Mutations in a minibinder against ribosomal RNA large subunit methyltransferase H

An arginine projects from a helix of this clostridial enzyme, its long, charged side chain standing beside a low patch formed by a glycine and an alanine. An 88-residue minibinder is modelled with its four-stranded sheet across this surface of ribosomal RNA large subunit methyltransferase H. Every structure, gain, loss and lack of effect described here is estimated by computation rather than measured.

Target sequence: MRLRIVCVGKIREKWLSEGIAEYRKRLSRYCETEIVEVPDSPDSLPDKQIAGREGAAILSRVKSSSVVWLMDLSGETMDSAGFSRELMKGFENGGSEITIVIGGSNGFSDEVIDRADRRIRFSDMTFTHPMSRLILLEQCFRAFKIARGETYHK

Starting binder sequence: GLYSFDLTEEQIKALFPIFKEKAKEKGIELDEEKVLKKMRKNYISILIEKNEYFFLFKIGEDLFFEIFVKEENGKLIPSFVDIDDYDQ

Co-folded model of the target and the binder:
């Protein structure tokens, strides 16, 4: 089982990079986890150019056969038990790889949206894109704990 | 990926000198035959606006050529050109 997380931009804060590394370590017991960072864009570019450039970079790092989920504010919501079921189904059905994409501040180009198999929203509350990376890893870890019936704080 | 704009051989050959000049500015050595082969085979196009496209060419594992162009009567007019190493 392989979880690929394709993210726009780099993590600059040490505490956040350390937290991400910790949850990657915890996840390694359940699946291979790969984080792929693609370049963000200069703020001086027009918004459509930023979204297009980042979209191309995302698509260049997505395997043609992979199941692709977007973390997107227009996406479907689910609780932790629902996310666990859908994540496990995704591994069972799709050659055991799921790619989850976290975009930049300008959202996704139409081409990325068209490529996606699902669009998922964390919650009605929003998070910064760097924090979303950490939160996604924690939610994936929780999903494995739920699927295996293992204890994890509520 | 969705690539809605198919580049002709003539268009790819017209873009190559632009990237060769950018590579020279960055001190990057290019094998012309290998690079042209990759440019024909591995690119993503994004429609930005009417007749404006972004192309991303995968040249190596982490080496990419990128360009914004406007298309006018088959001619590609560049406005932004870069070479990115995603590992750096």
């Amino acid at each position: 089982m392989r979880l690929r997380i394709v993210c726009v931009g780099k993590i600059r804060e040490k505490w956040l990079s350390e937290g991400i590394a910790e949850y990657r370590k915890r996840l390694s017991r359940y699946c291979e986890t790969e984080i792929v960072e693609v370049p963000d864009s200069p703020d001086s570019l027009p918004d459509k150019q930023i979204a297009g450039r980042e979209g191309a970079a995302i698509l260049s790092r997505v395997k043609s056969s992979s199941v692709v989920w977007l973390m997107d504010l227009s996406g479907e919501t689910m609780d932790s038990a629902g996310f666990s079921r859908e994540l496990m189904k995704g591994f069972e059905n799709g050659g055991s790889e799921i790619t989850i994409v976290i975009g930049g501040s300008n959202g996704f180009s139409d081409e990325v949206i068209d490529r996606a198999d699902r669009r998922i929203r964390f919650s009605d509350m929003t998070f910064t894109h760097p924090m979303s990376r950490l939160i996604l890893l924690e939610q994936c870890f929780r999903a494995f704990k739920i699927a295996r019936g293992e204890t994890y704080h509520k | 990926g969705l690539y809605s704009f198919d580049l002709t051989e003539e268009q790819i050959k017209a873009l190559f000198p632009i990237f060769k000049e950018k590579a020279k500015e960055k001190g990057i050595e290019l094998d012309e035959e290998k690079v042209l082969k990759k440019m024909r085979k591995n690119y993503i196009s994004i429609l930005i606006e009417k007749n404006e496209y972004f192309f991303l060419f995968k040249i190596g594992e982490d080496l990419f050529f990128e360009i914004f162009v406007k298309e006018e009567n088959g001619k590609l007019i560049p406005s932004f050109v870069d070479i990115d190493d995603y590992d750096q």

The arginine is target R53, and the patch is G52 and A56. Mutated positions always belong to the binder. Each mutant is made from the incumbent, the best design so far, and its mutations are carried forward only if it outranks that design.

The first mutant changes F to L at position 64, where the ring in strand 3 rests against target S60. It ranks worse. L64 makes no lasting contact, which suggests that the smaller side chain cannot span the gap to the helix.

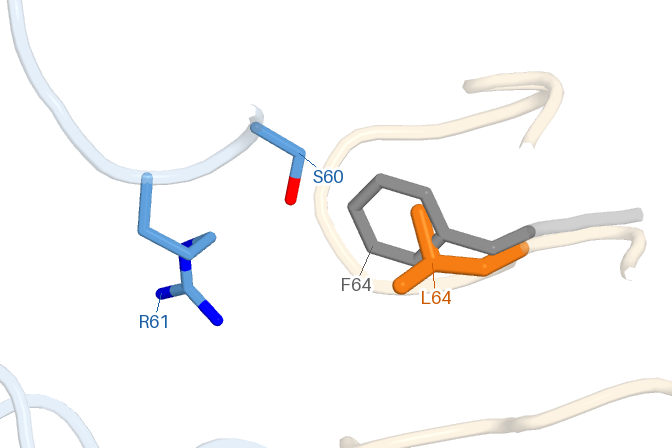
F to L at position 64 near target S60 and R61, with the old side chain gray, the new one orange and target residues blue. Dashes in these pictures mark polar contacts in a single prediction; the text goes by what most predictions agree on, which may be fewer bonds.

The next combines E to L at position 52 with E to R at position 66. Binder E52 hydrogen-bonds to target Q49, while E66 lies against target R53 and forms a salt bridge with it. The calculation strongly disfavors the pair, and no reliable bound arrangement emerges. Repulsion between arginines is a plausible cause, although leucine also cannot make the hydrogen bond.

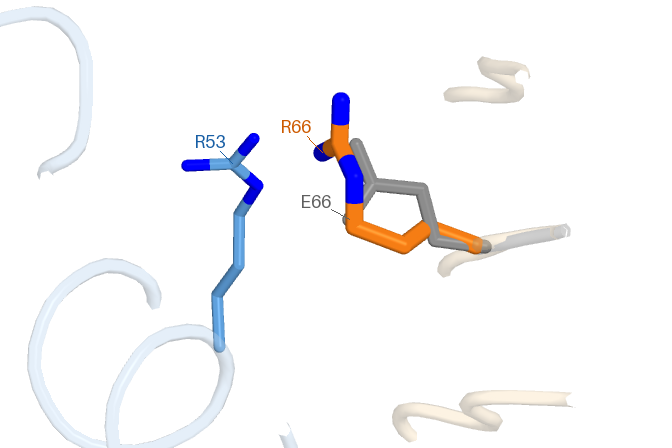
E to R at position 66, superimposed on the earlier pose beside target R53.

F to H at position 54 comes with F to I at position 80. F54, in strand 2, covers target R53 and A56, whereas F80, in strand 4, only grazes R53. This mutant ranks far worse and cannot be placed with confidence. Polar histidine may cover the alanine and the arginine's aliphatic stem poorly, but the two mutations are not separated.

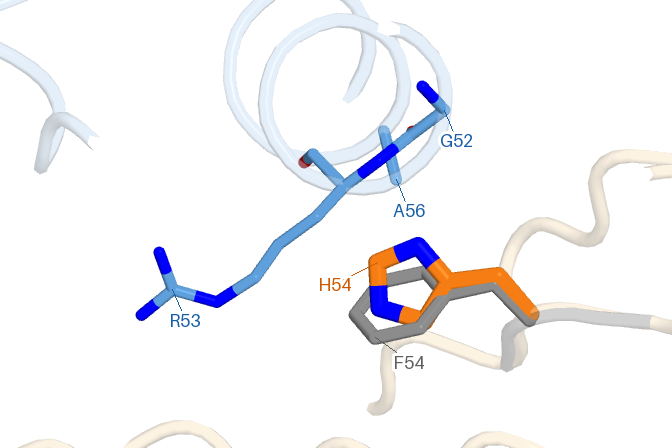
F to H at position 54, superimposed on the earlier pose with target G52, R53 and A56.

L to T at position 47 alters a strand 1 residue whose backbone hydrogen-bonds to target E111. The modelled interaction gets stronger, and the mutant becomes the incumbent. T47 keeps the same bond, so contacts do not explain the gain. Threonine's preference for extended conformations may steady the strand.

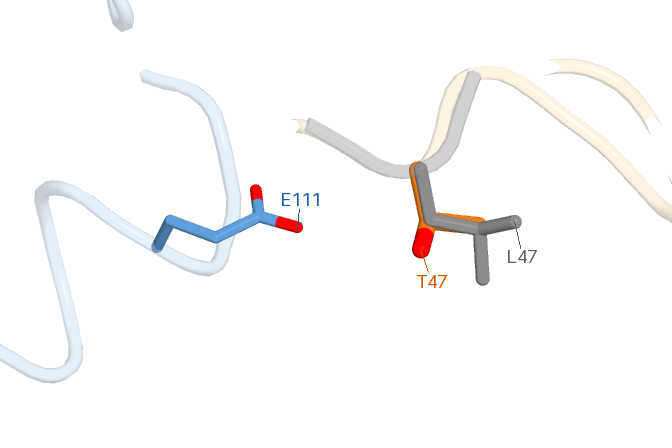
L to T at position 47 beside target E111.

In strand 2, L to N at position 56 replaces a side chain seated on target A56. The result ranks far worse, with no dependable pose. An amide probably pays to shed its water against an alanine methyl group that offers no hydrogen bond in return.

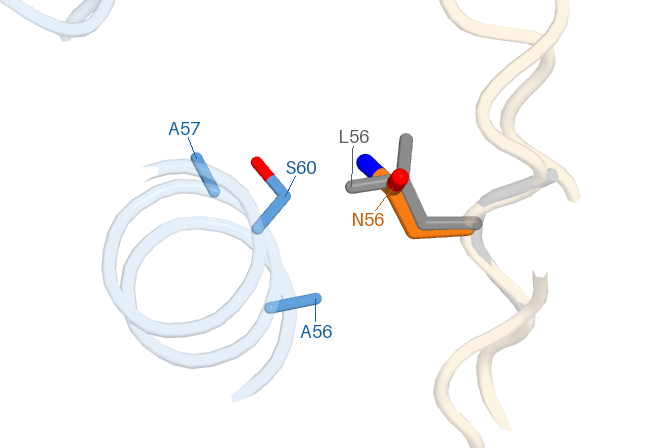
L to N at position 56 with target A56, A57 and S60.

Another mutant carries E to Q at position 66, Y to R at position 86 and Q to E at position 88. E66 pairs with target R53, the loop residue Y86 lies against target P39 and A57, and Q88 has no regular partner. The combination is disfavored by the calculation. Q66 holds R53 by a hydrogen bond, and binder D82 replaces D84 in a salt bridge to that arginine. R86 retains P39 but brings positive charge near target R61. Either this repulsion or the neutralized glutamate could account for the loss.

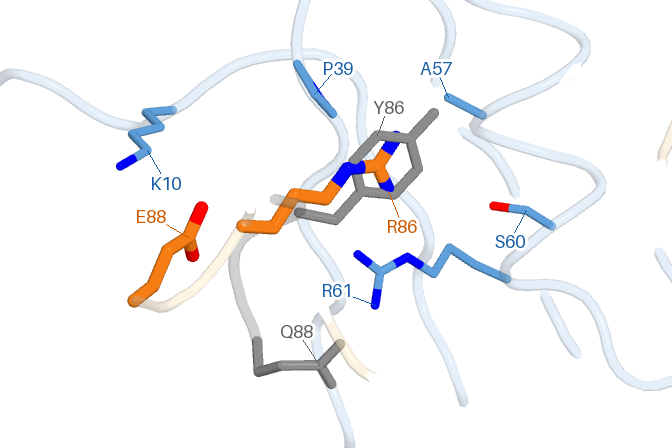
Y to R at position 86 and Q to E at position 88, with target K10, P39, A57, S60 and R61.

L to Y at position 2 is paired with I to M at position 46. L2 lies in a loop without persistent contact, while I46 in strand 1 meets target G52, A56 and E111. The ranking is essentially unchanged. Y2 reaches target L59, M46 adds target G55 and L59, and binder F80 meets target L45, so a broader contact surface need not bring a predicted benefit.

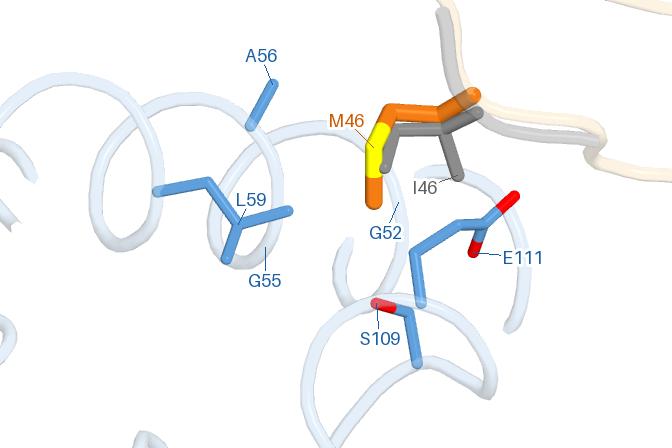
I to M at position 46 among target G52, G55, A56, L59, S109 and E111.

F to L at position 68 replaces a strand 3 ring that spans target Q49 and R53. The modelled interaction gets weaker. L68 reaches only Q49, and although binder F80 now meets R53, this apparently does not compensate for the lost aromatic surface.

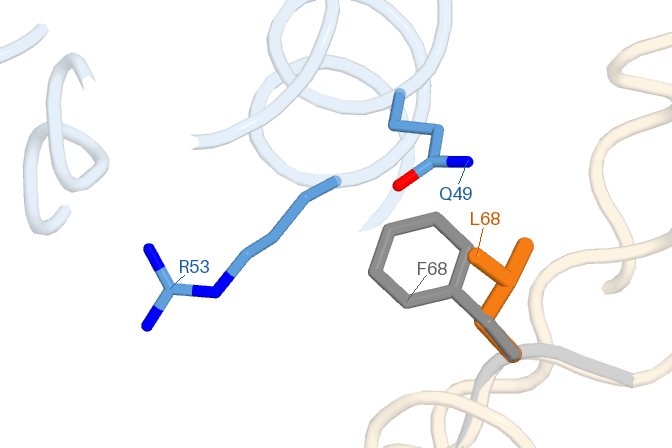
F to L at position 68 beside target Q49 and R53.

S to R at position 4, F to Y at position 54 and Y to R at position 86 are then made together. S4 brushes target E111, F54 covers target R53 and A56, and Y86 contacts target P39 and A57. The calculation rates the mutant about level with the incumbent. Y54 preserves the ring's contacts, suggesting that a hydroxyl is tolerated, and R4 finds no stable partner. R86 again approaches target R61, and binder D84 loses its salt bridge to R53, so these changes are either mild or offset here.

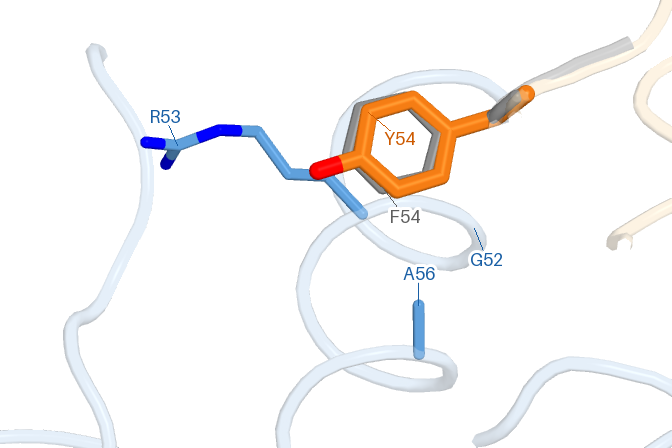
F to Y at position 54 with target G52, R53 and A56.

L to Y at position 2 returns alongside F to G at position 80. Neither old residue consistently touches the target in the incumbent. This mutant ranks better, and both mutations are kept. Y2 lies against target D114, G80 makes no regular contact, and binder D62 gains a salt bridge to target R61. The added contacts may help, but the gain cannot be assigned to either mutation alone.

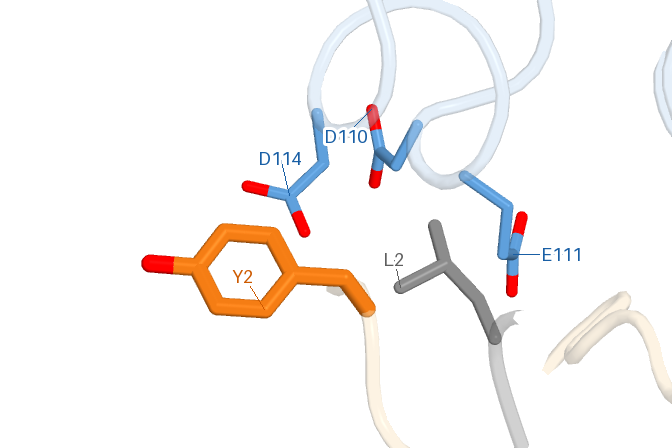
L to Y at position 2 near target D110, E111 and D114, with the old binder superimposed on the new pose.

E to D at position 66 and D to N at position 84 alter acids that form salt bridges with target R53, against which E66 also packs. The modelled interaction gets much weaker, and the binder shifts. D66 keeps a salt bridge but loses the packing, while N84 makes a hydrogen bond instead. Shorter reach at position 66, perhaps compounded by reduced charge, is a likely explanation.

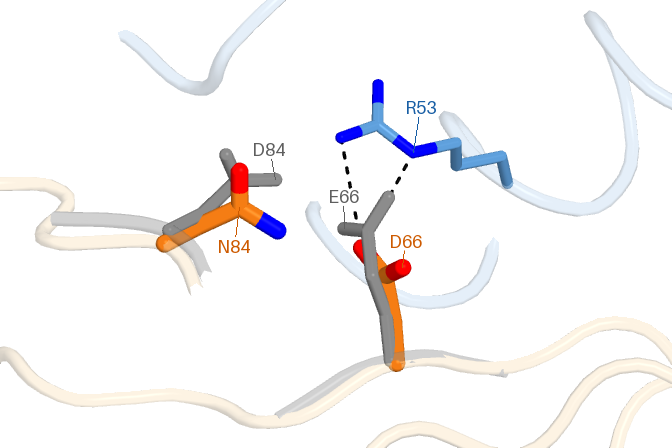
E to D at position 66 and D to N at position 84 around target R53.

S to H at position 45 changes a strand 1 residue in marginal contact with target E111. The ranking hardly moves. H45 is equally peripheral, consistent with a side chain that contributes little directly.

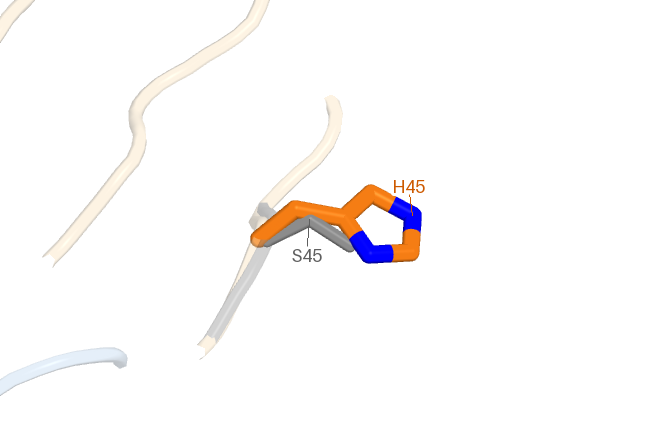
S to H at position 45, with no target residue near enough to draw.

Further along strand 1, a mutant combines T to K at position 47, I to E at position 48 and E to Q at position 49. T47 makes the backbone bond to target E111, I48 leans on target K48 and Q49, and E49 skims target K48. It is heavily disfavored by the calculation, and its placement is uncertain. Losing the nonpolar contact of I48, or the strand-favoring branched side chains, may be responsible.

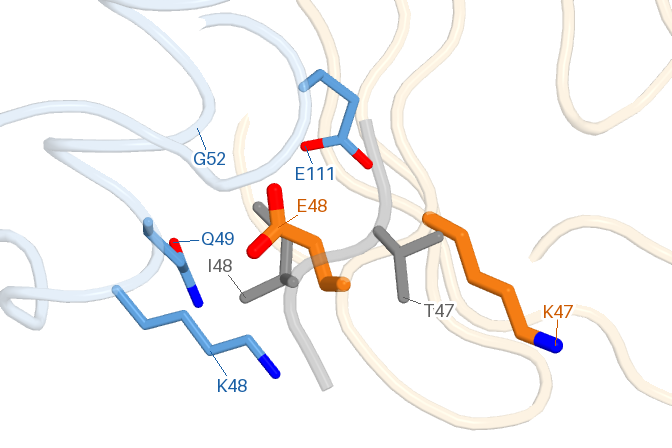
T to K at position 47 and I to E at position 48, with target K48, Q49, G52 and E111.

S to H at position 4 and L to P at position 7 affect loop residues with no sustained target contact. The calculation favors this mutant, which becomes the incumbent. Neither new residue engages the target, so the contacts offer no explanation, though the loop's conformation may matter.

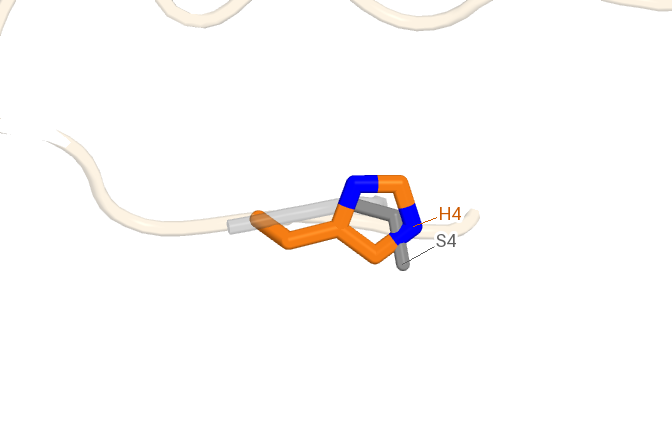
S to H at position 4, with no target residue within drawing distance.

I to M at position 46 is now combined with D to N at position 87. I46 sits against target G52, A56 and E111, and the loop residue D87 has no fixed partner. The mutant ranks far worse and yields no trustworthy pose. Flexible methionine may support the strand less well than isoleucine, but it appeared earlier in a neutral mutant, so any penalty seems to depend on context.

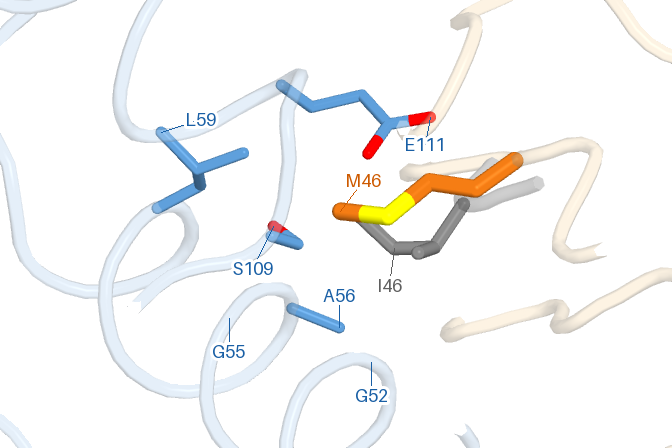
I to M at position 46, superimposed on the earlier pose with target G52, G55, A56, L59, S109 and E111.

D to N at position 87 also appears with S to P at position 45 and D to V at position 84. D87 lacks a steady partner, S45 grazes target E111, and D84 forms a salt bridge with target R53. The modelled interaction gets stronger, and all three mutations are retained. The new residues touch the target only lightly: P45 at E111, V84 at P39 and R53, and N87 at K10. Elsewhere, binder Y2 regains target D114 and binder E61 makes a backbone hydrogen bond to target R61, although binder K58 brings like charge near that arginine. Valine may suit strand 4, but no mutation is isolated. The D84 salt bridge is evidently dispensable in this setting.

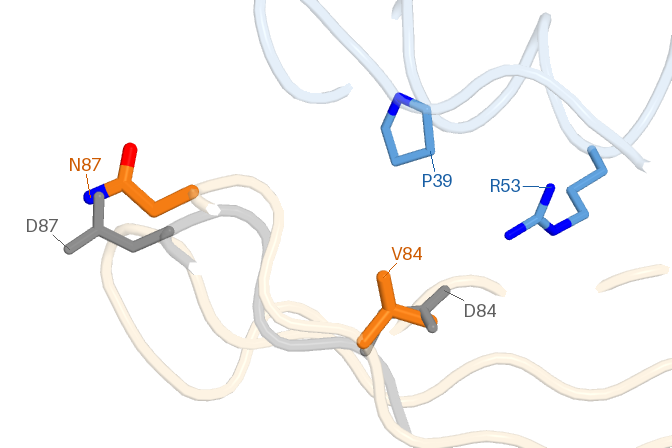
D to V at position 84 and D to N at position 87, with target P39 and R53.

F to E at position 54 accompanies E to D at position 61. F54 lies over target R53 and A56, and E61 makes the backbone bond to target R61. The calculation strongly disfavors the mutant and gives it no secure position. Although glutamate could pair with R53, the result suggests, as with histidine, that position 54 needs a large, mostly nonpolar ring. A contribution from D61 cannot be excluded.

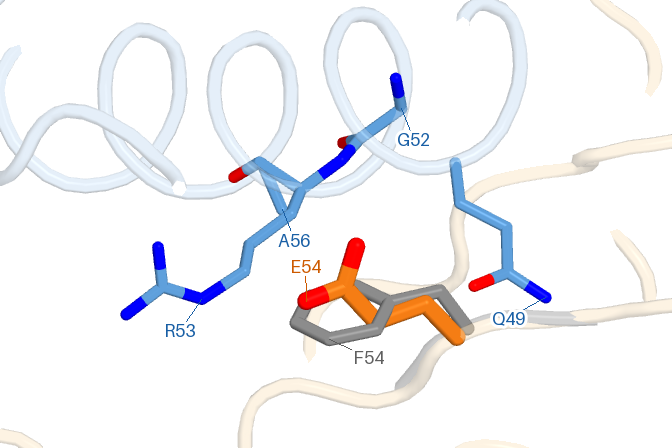
F to E at position 54, superimposed on the earlier pose with target Q49, G52, R53 and A56.

The best design overall differs from the start by Y2, H4, P7, P45, T47, G80, V84 and N87. It ranks far better than the starting binder, and its interface is predicted with confidence.

Final binder sequence: GYYHFDPTEEQIKALFPIFKEKAKEKGIELDEEKVLKKMRKNYIPITIEKNEYFFLFKIGEDLFFEIFVKEENGKLIPSGVDIVDYNQ

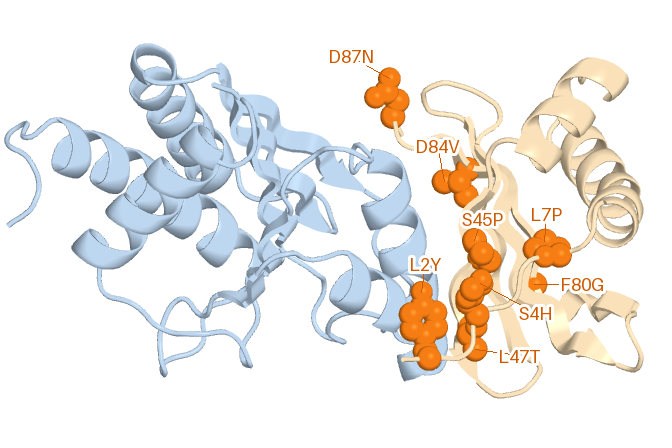
The final complex, with the target pale blue, the binder pale orange and side chains that differ from the start as orange spheres.

The predictions favor a nonpolar sheet face over the target helix, with binder I44, I46 and L56 gathered around target A56, and I48 against target K48 and Q49. They favor a ring at position 54, either phenylalanine or apparently tyrosine, and phenylalanine over leucine at positions 64 and 68. Target R53 appears best served by glutamate at position 66, although every replacement there came with other mutations, while position 84 need not be acidic. At the rim, the favored design has T47 bonded through its backbone to target E111, E52 bonded to target Q49, Y2 against target D110, E111 and D114, Y86 on target P39 and A57, and E61 and D62 engaging target R61. The calculations argue against polar or charged replacements in the nonpolar face and against shortening, neutralizing or reversing the acid at position 66. Their gains come from changes in loops and outer strands that leave the central contacts intact.